Client: How does a small helical binder grip a site that mixes greasy side chains, exposed backbone and a few charges? The target is a minor capsid protein.

The target sequence is: MDFMERLKDNINSLPDLPMKLTLGYLTAKDSLVLYALPGGQVIREYYDGVKDQSLNYEIGIKTKDQQKANATLWQIQTHLEQVEELISKDSSFQFQKLRVSNKPFLSDQDEQGFFIYLLDITADLTTLKK

The starting minibinder is: NNLSPEELLEEFSELIARRFGEAIEEGENEAAEIGMKIGKRIYYALEDAGEALSPEEAERLVDEIIAEAKREAAQ

A model of the two together, with the target as the first chain:
């Protein structure tokens, strides 16, 4: 399913992001990342194998500039709250909605002076049989 | 070939995120949790050592992690 790629491209369409969002994990340097979290749920399964699912995702930012970390995730949250559609390029999903499950929060500060802020979202999707 | 060690690590990180995201989508939540934990640990160990994997090595390693995680989840 290409949902993470569509979400990544949608977020990277914002003109004022301080860095490109990538799929993956936070690095040793300034980074902005998106990855799936365990704990997704099948809400309903239909006789043809189509499913309504809630899937969990996390966006993380690591930087030494605490104000930039917080502001970037709030900008992303505000944008995502206005997203009404994401269109699969391979017909693997239909988008229902995005929900913010945890607003931007400070997760960690390392001994190098980096701040790590996280934003948690839930996607309600209908996933199609391949 | 032409990718720096840093670029190779980024590709490895993306590969892990995609593969375990797919496992979560298929309902393999426990296997995905186990595999993501192993994959993250290896990623950070490589980054700390200043090492990287070729794309071919990365694909083989992720396949092995997935297989091991599925075996552990089945127990």
């Amino acid at each position: 399913m290409d949902f993470m790629e569509r979400l990544k491209d949608n977020i990277n369409s914002l003109p004022d992001l301080p860095m490109k969002l990538t799929l993956g994990y936070l690095t040793a340097k300034d980074s902005l990342v998106l990855y799936a979290l365990p704990g997704g749920q099948v809400i309903r399964e239909y006789y043809d194998g189509v499913k309504d699912q809630s899937l969990n995702y996390e966006i993380g930012i690591k930087t030494k500039d605490q104000q930039k970390a917080n502001a970037t995730l709030w900008q992303i949250q505000t944008h995502l709250e206005q997203v009404e559609e994401l269109i699969s390029k391979d017909s693997s999903f239909q988008f229902q909605k995005l929900r913010v499950s945890n607003k931007p929060f400070l997760s960690d500060q390392d001994e190098q002076g980096f701040f790590i802020y996280l934003l948690d979202i839930t996607a309600d999707l209908t996933t199609l049989k391949k | 070939n032409n990718l720096s060690p840093e670029e190779l690590l980024e590709e490895f990180s993306e590969l892990i995120a995609r593969r375990f995201g797919e496992a979560i989508e298929e309902g393999e939540n426990e296997a995905a949790e186990i595999g993501m934990k192993i994959g993250k640990r290896i990623y950070y160990a490589l980054e700390d050592a200043g090492e990287a994997l070729s794309p071919e090595e990365a694909e083989r390693l992720v396949d092995e992690i997935i297989a091991e995680a599925k075996r552990e989840a089945a127990q």

Consultant: It has to cover nonpolar surface while giving buried polar groups a partner. Much of this site is loop, notably target residues 22 to 29 and 37 to 40, and the binder meets it with its first two helices. All structures and binding effects here come from calculation, not experiment. Each candidate is compared with the baseline, the best design so far.

Client: What does Glu33Trp do, in helix 2?

Consultant: It is computed to be strongly unfavorable. Glu33 rests against the target's Pro38, and with tryptophan no reliable binding arrangement emerges. Aromatic rings often pair well with proline, but this one may be too bulky for the space.

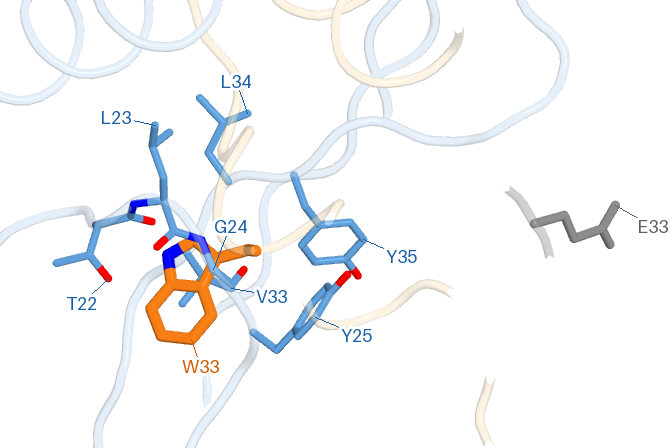
Glu33Trp is overlaid on the baseline pose near target Tyr25 and Tyr35, with the old side chain gray, the new one orange and target residues blue. The close-ups each come from a single predicted structure, whose polar contacts are dashed; the text follows the consensus of the predictions, so the two can differ.

Client: And Gly21Trp/Tyr43Ile/Glu47Tyr?

Consultant: That candidate is predicted to bind far more weakly, and its placement is uncertain. In the baseline, Gly21 grazes target Met4 and Ala36, Tyr43 skims the loop at Tyr25, and Glu47 lies against Thr27 and Ala28, hydrogen bonding to the Ala28 backbone. Crowding or loss of that bond could each be responsible.

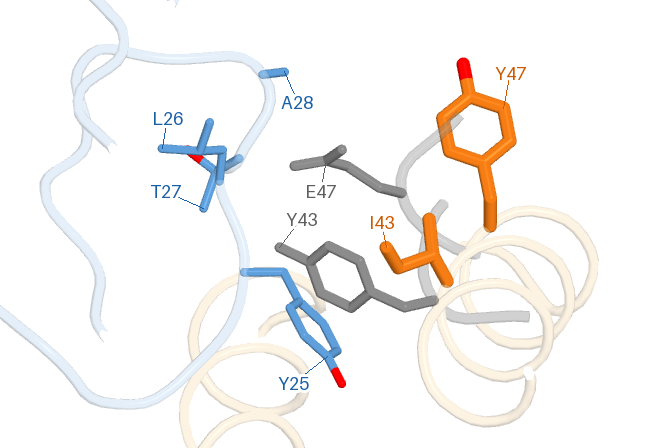
Glu47Tyr and Tyr43Ile are overlaid on the baseline pose beside target Tyr25 through Ala28.

Client: What about Glu25Gln, in helix 1?

Consultant: It is expected to hurt badly. Glu25 touches the target's Met1, while the glutamine version finds no dependable pose. The shapes are nearly identical, which suggests that the negative charge matters, though the contact does not show why.

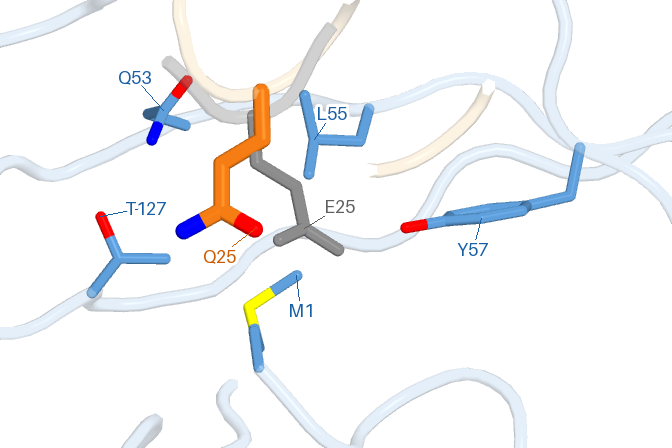
Glu25Gln is shown with target Met1, Gln53, Leu55 and Tyr57.

Client: How does Gly21Ala/Tyr43His/Glu47Lys fare?

Consultant: The prediction is weaker binding. Ala21 settles against target Met4, and binder Ala17 against Tyr25, but His43 makes no lasting contact. Lys47 still reaches Ala28, yet loses Thr27 and the backbone hydrogen bond. Unlike glutamate, a lysine side chain cannot accept such a bond.

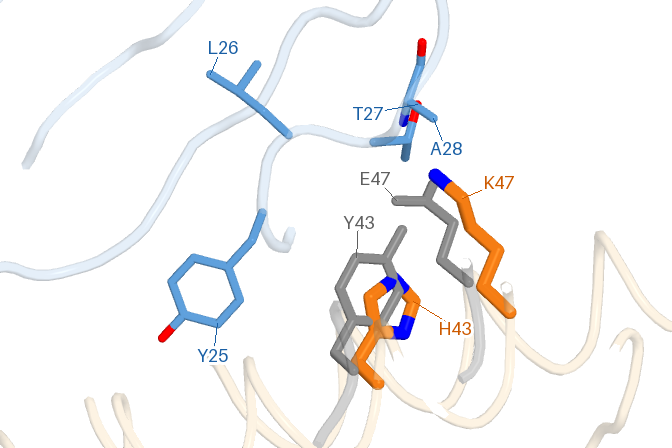
Glu47Lys and Tyr43His appear beside target Tyr25 through Ala28.

Client: And Gly21Ala alone?

Consultant: It is computed to be favorable, and becomes the baseline. The added methyl turns a glancing approach into real contact with target Met4, and binder Asn29 now nestles against Gly39. Alanine also suits a helix better than glycine. The previous loss therefore probably came from position 43, position 47 or both.

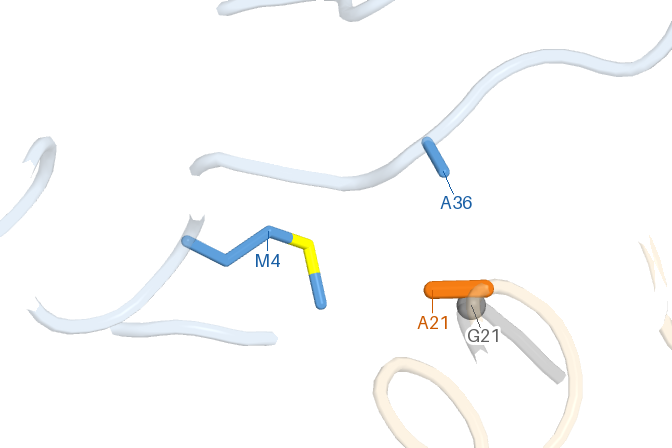
Gly21Ala is shown with target Met4 and Ala36.

Client: What happens with Ile38Arg/Ala49Lys, both in helix 2?

Consultant: The pair is predicted to bind more tightly and is carried forward. Neither position steadily touches the target before or after, although binder Ala17 gains contact with Tyr25. The benefit may be indirect, perhaps through added positive charge on an acidic binder, and cannot be assigned to either mutation.

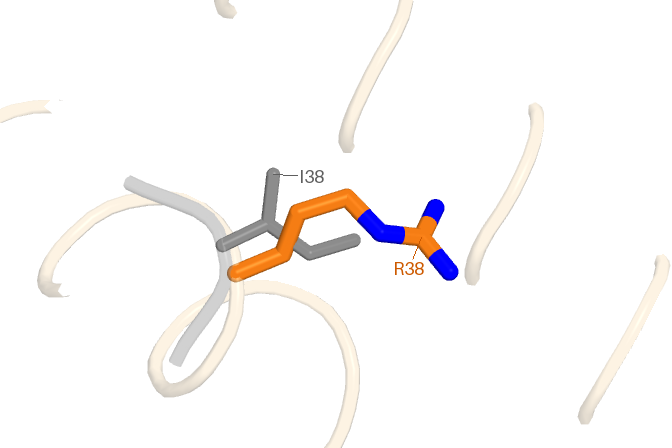
Ile38Arg is shown with no target residue near enough to draw.

Client: How about Ile24Pro/Asn29Pro/Glu33Phe?

Consultant: Together they are expected to hurt severely, leaving no trustworthy model of the complex. Ile24 covers target Ala36, Leu37 and Pro38, Asn29 hydrogen bonds to the backbone of Gly39 and Gly40, and Glu33 flanks Pro38. All face the same stretch, and prolines may also distort both helices.

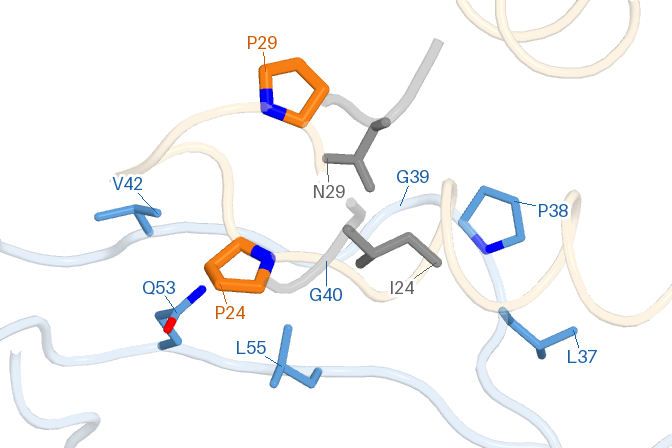
Ile24Pro and Asn29Pro are overlaid on the baseline pose near target Leu37 through Gly40.

Client: And Ile24Ala/Lys49Arg?

Consultant: This is computed to be unfavorable. Alanine only brushes target Leu37 and Leu55, giving up isoleucine's hold on Ala36 through Pro38. Position 49 stays off the interface, so the smaller side chain at 24 is the likelier cause.

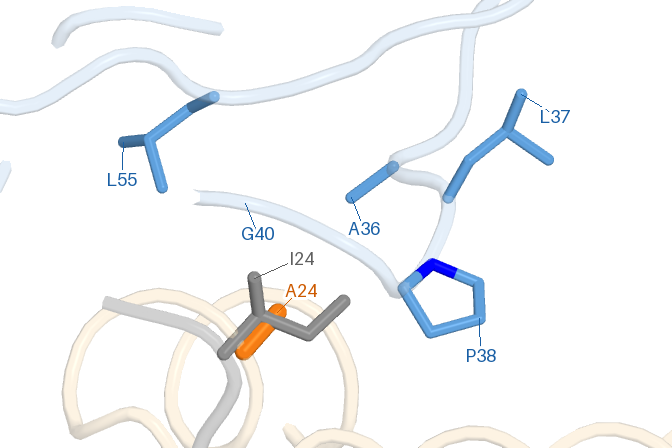
Ile24Ala is shown with target Ala36, Leu37, Pro38 and Leu55.

Client: What does Arg18Ala do, in helix 1?

Consultant: It is expected to hurt. In this baseline Arg18 only skims target Met4 and Glu5, but alanine loses even that, and the contact between binder Ala21 and Met4 disappears too. The long, positive side chain may help hold the binder against this target helix.

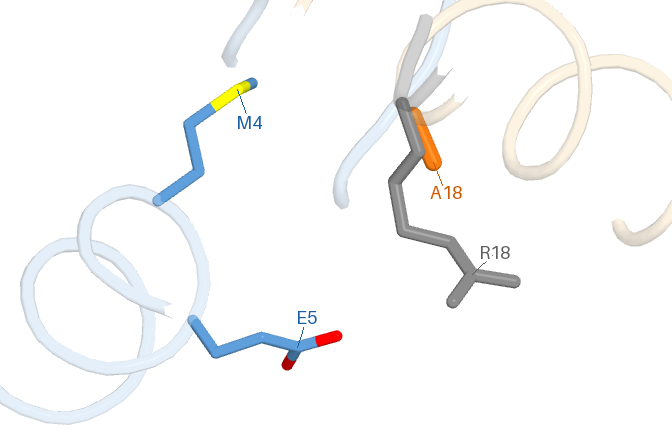
Arg18Ala appears beside target Met4 and Glu5.

Client: And Glu47Phe?

Consultant: That candidate is predicted to bind more weakly. The ring keeps contact with target Ala28 but loses Thr27 and the backbone hydrogen bond, as lysine did. Nonpolar contact apparently does not compensate for what glutamate supplies here.

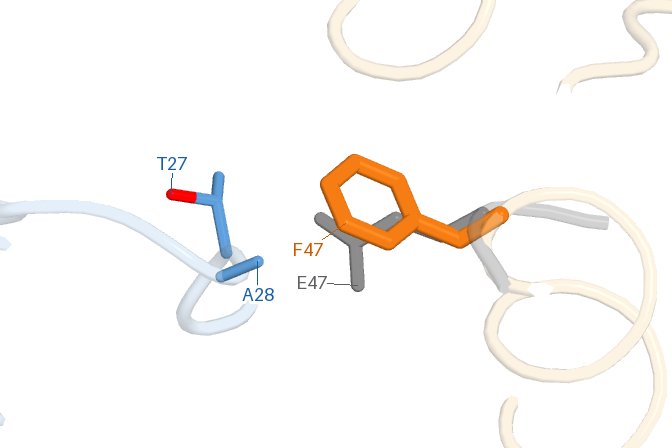
Glu47Phe is shown with target Thr27 and Ala28.

Client: What comes of Ile24Gln/Tyr43Phe?

Consultant: It is computed to be about neutral, so the baseline stays. Gln24 trades isoleucine's nonpolar contacts for hydrogen bonds to the backbone of target Leu37, Gly39 and Gly40, and leans on Gly40 and Leu55. Meanwhile binder Asn29 lets go of Gly39, so gains and losses may cancel. Phe43 skims the same loop that tyrosine did.

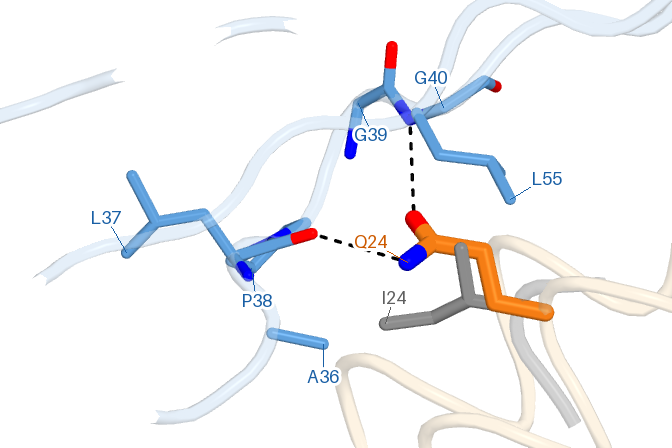
Ile24Gln is shown with target Ala36 through Gly40 and Leu55.

Client: How does Ala23Leu/Glu28Leu/Glu72Lys do?

Consultant: It is expected to help, and becomes the baseline. These positions, in helix 1, the following loop and helix 3, make no lasting target contact in either form. Binder Arg18 does now lie against target Glu5. A shift in the binder's own packing or charge could be behind this, but the contacts do not settle it.

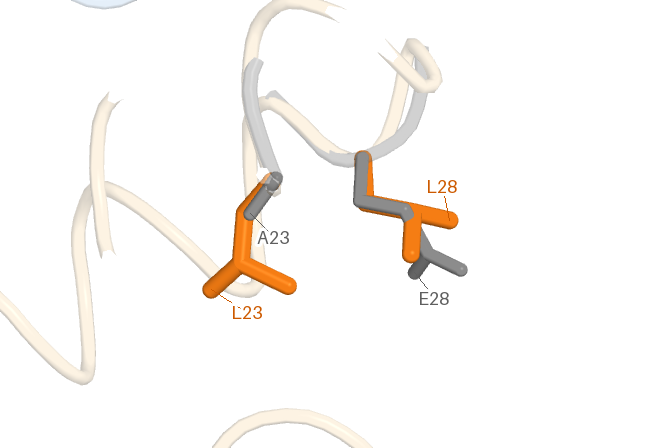
Ala23Leu and Glu28Leu are shown with no target residue close enough to include.

Client: And Glu25Leu/Glu33Lys/Lys40Tyr?

Consultant: Predicted binding is much weaker, with no convincing pose. In the baseline, Glu25 touches target Met1 and forms a backbone hydrogen bond with Gln53, Glu33 meets Pro38, and Lys40 lies along Tyr25. Removing the charge at 25 was already costly in the predictions, but all three mutations could contribute.

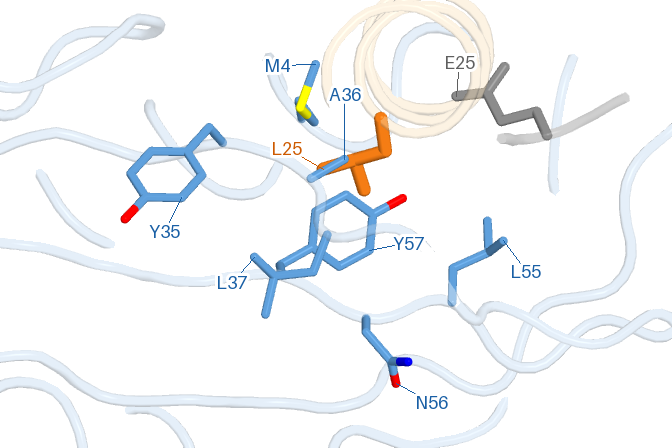
Glu25Leu is overlaid on the baseline pose near target Met4, Tyr35, Leu55 and Tyr57.

Client: What about Glu6Asp/Ile16Ala, both in helix 1?

Consultant: Predicted binding is essentially unchanged, and the pair is not kept. Asp6 preserves the salt bridge to target Lys29. Ala16 retreats from Tyr25, but binder Tyr43 moves against that residue and Lys40 adds a backbone hydrogen bond to it, perhaps compensating. Binder Asn29 loses its bond to Gly40.

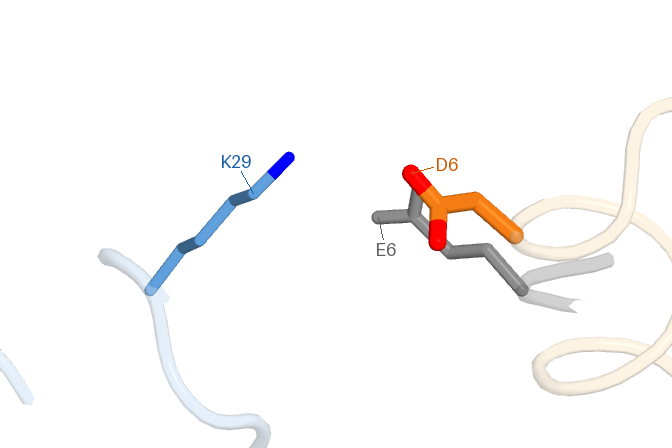
Glu6Asp is shown with target Lys29.

Client: And Ser13Leu?

Consultant: It is expected to make little difference, so serine stays. Leucine replaces a hydrogen bond to the target's Tyr25 backbone with nonpolar contact on that residue, and binder Ala17 gains Gly24. Against that, Glu14 loses target Leu23, Asn29 its bond to Gly40, and Glu47 its touch on Thr27. It looks like an even trade.

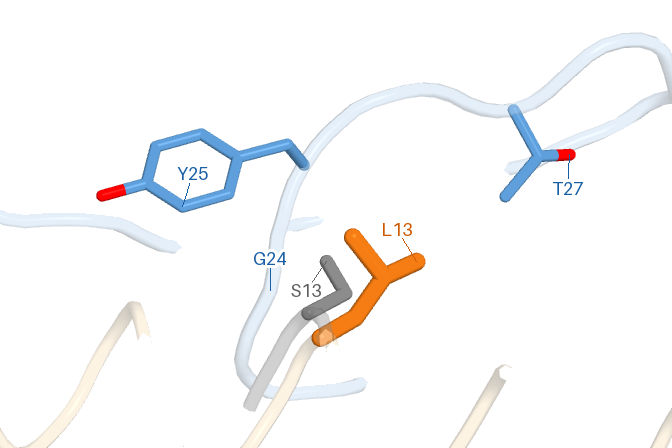
Ser13Leu appears with target Gly24, Tyr25 and Thr27.

Client: How does Glu14Met/Phe20Gly/Ile24Thr come out?

Consultant: It is computed to be highly unfavorable, and cannot be placed reliably on the target. Glu14 lay against target Leu23, Phe20 grazed Tyr25, and Ile24 covered Ala36 through Pro38. Glycine may undermine helix 1 and threonine offers less nonpolar surface, but their effects cannot be separated.

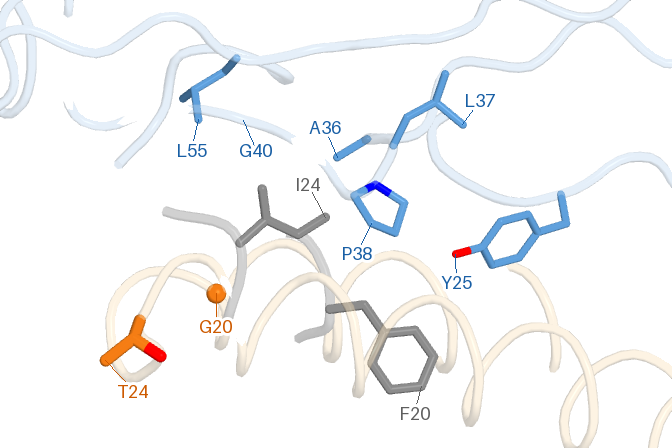
Ile24Thr and Phe20Gly are overlaid on the baseline pose near target Tyr25, Ala36, Leu37 and Pro38.

Client: And Phe20His/Glu47Gln?

Consultant: That pair is predicted to bind far more weakly. His20 meets target Ala36, while Gln47 keeps the Ala28 backbone bond but loses the close fit against Thr27 and Ala28. Binder Met36 shifts from Pro38 to Tyr25, Asn29 loses its bond to Gly40, and Glu10 and Tyr43 gain contact with Thr22 and Tyr25, respectively. This reshuffling does not readily explain so large a loss, and either mutation could be responsible.

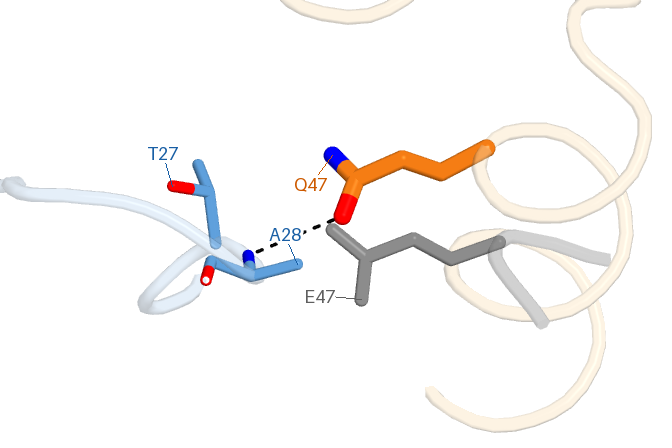
Glu47Gln is shown with target Thr27 and Ala28.

Client: Which design comes out best overall?

Consultant: The one carrying Gly21Ala/Ala23Leu/Glu28Leu/Ile38Arg/Ala49Lys/Glu72Lys. It is predicted to bind far more tightly than the start, with a confidently modelled interface. Of those mutated residues, only Ala21 steadily touches the target.

Its sequence is: NNLSPEELLEEFSELIARRFAELIEEGLNEAAEIGMKRGKRIYYALEDKGEALSPEEAERLVDEIIAEAKRKAAQ

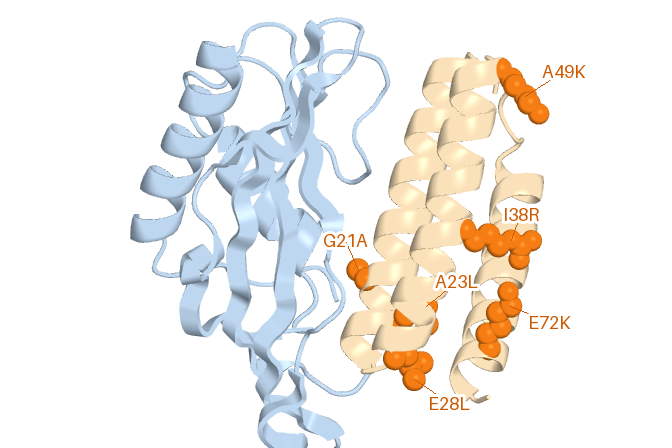
The final complex has the target in pale blue, the binder in pale orange and side chains that differ from the start as orange spheres.

Client: So what does this target want from a binder?

Consultant: Near the target's first residues, the predictions favor a small alanine at binder position 21 against Met4, Arg18 in a salt bridge with Glu5, and glutamate at 25 beside Met1. Along target Ala36 through Gly40, they favor a substantial side chain at 24, either isoleucine or possibly glutamine, with Asn29 bonding to the backbone and Glu33 and Met36 against Pro38.

Target Tyr25 is surrounded by binder Ser13, Ile16, Ala17 and Lys40, and both 13 and 16 appear to allow some change. Further along that loop, binder Tyr44 and Glu47 hydrogen bond to the backbone of Leu26 and Ala28, and either acidic residue at 6 pairs with Lys29.

The predictions argue against neutralizing Glu25, trimming position 18 or 24 to alanine, and putting a bulky aromatic at 33 or 47. Proline or glycine in the binding helices also looks risky, although those appear only in combinations. Positions away from the interface deserve attention too, since two favorable candidates change nothing that steadily touches the target.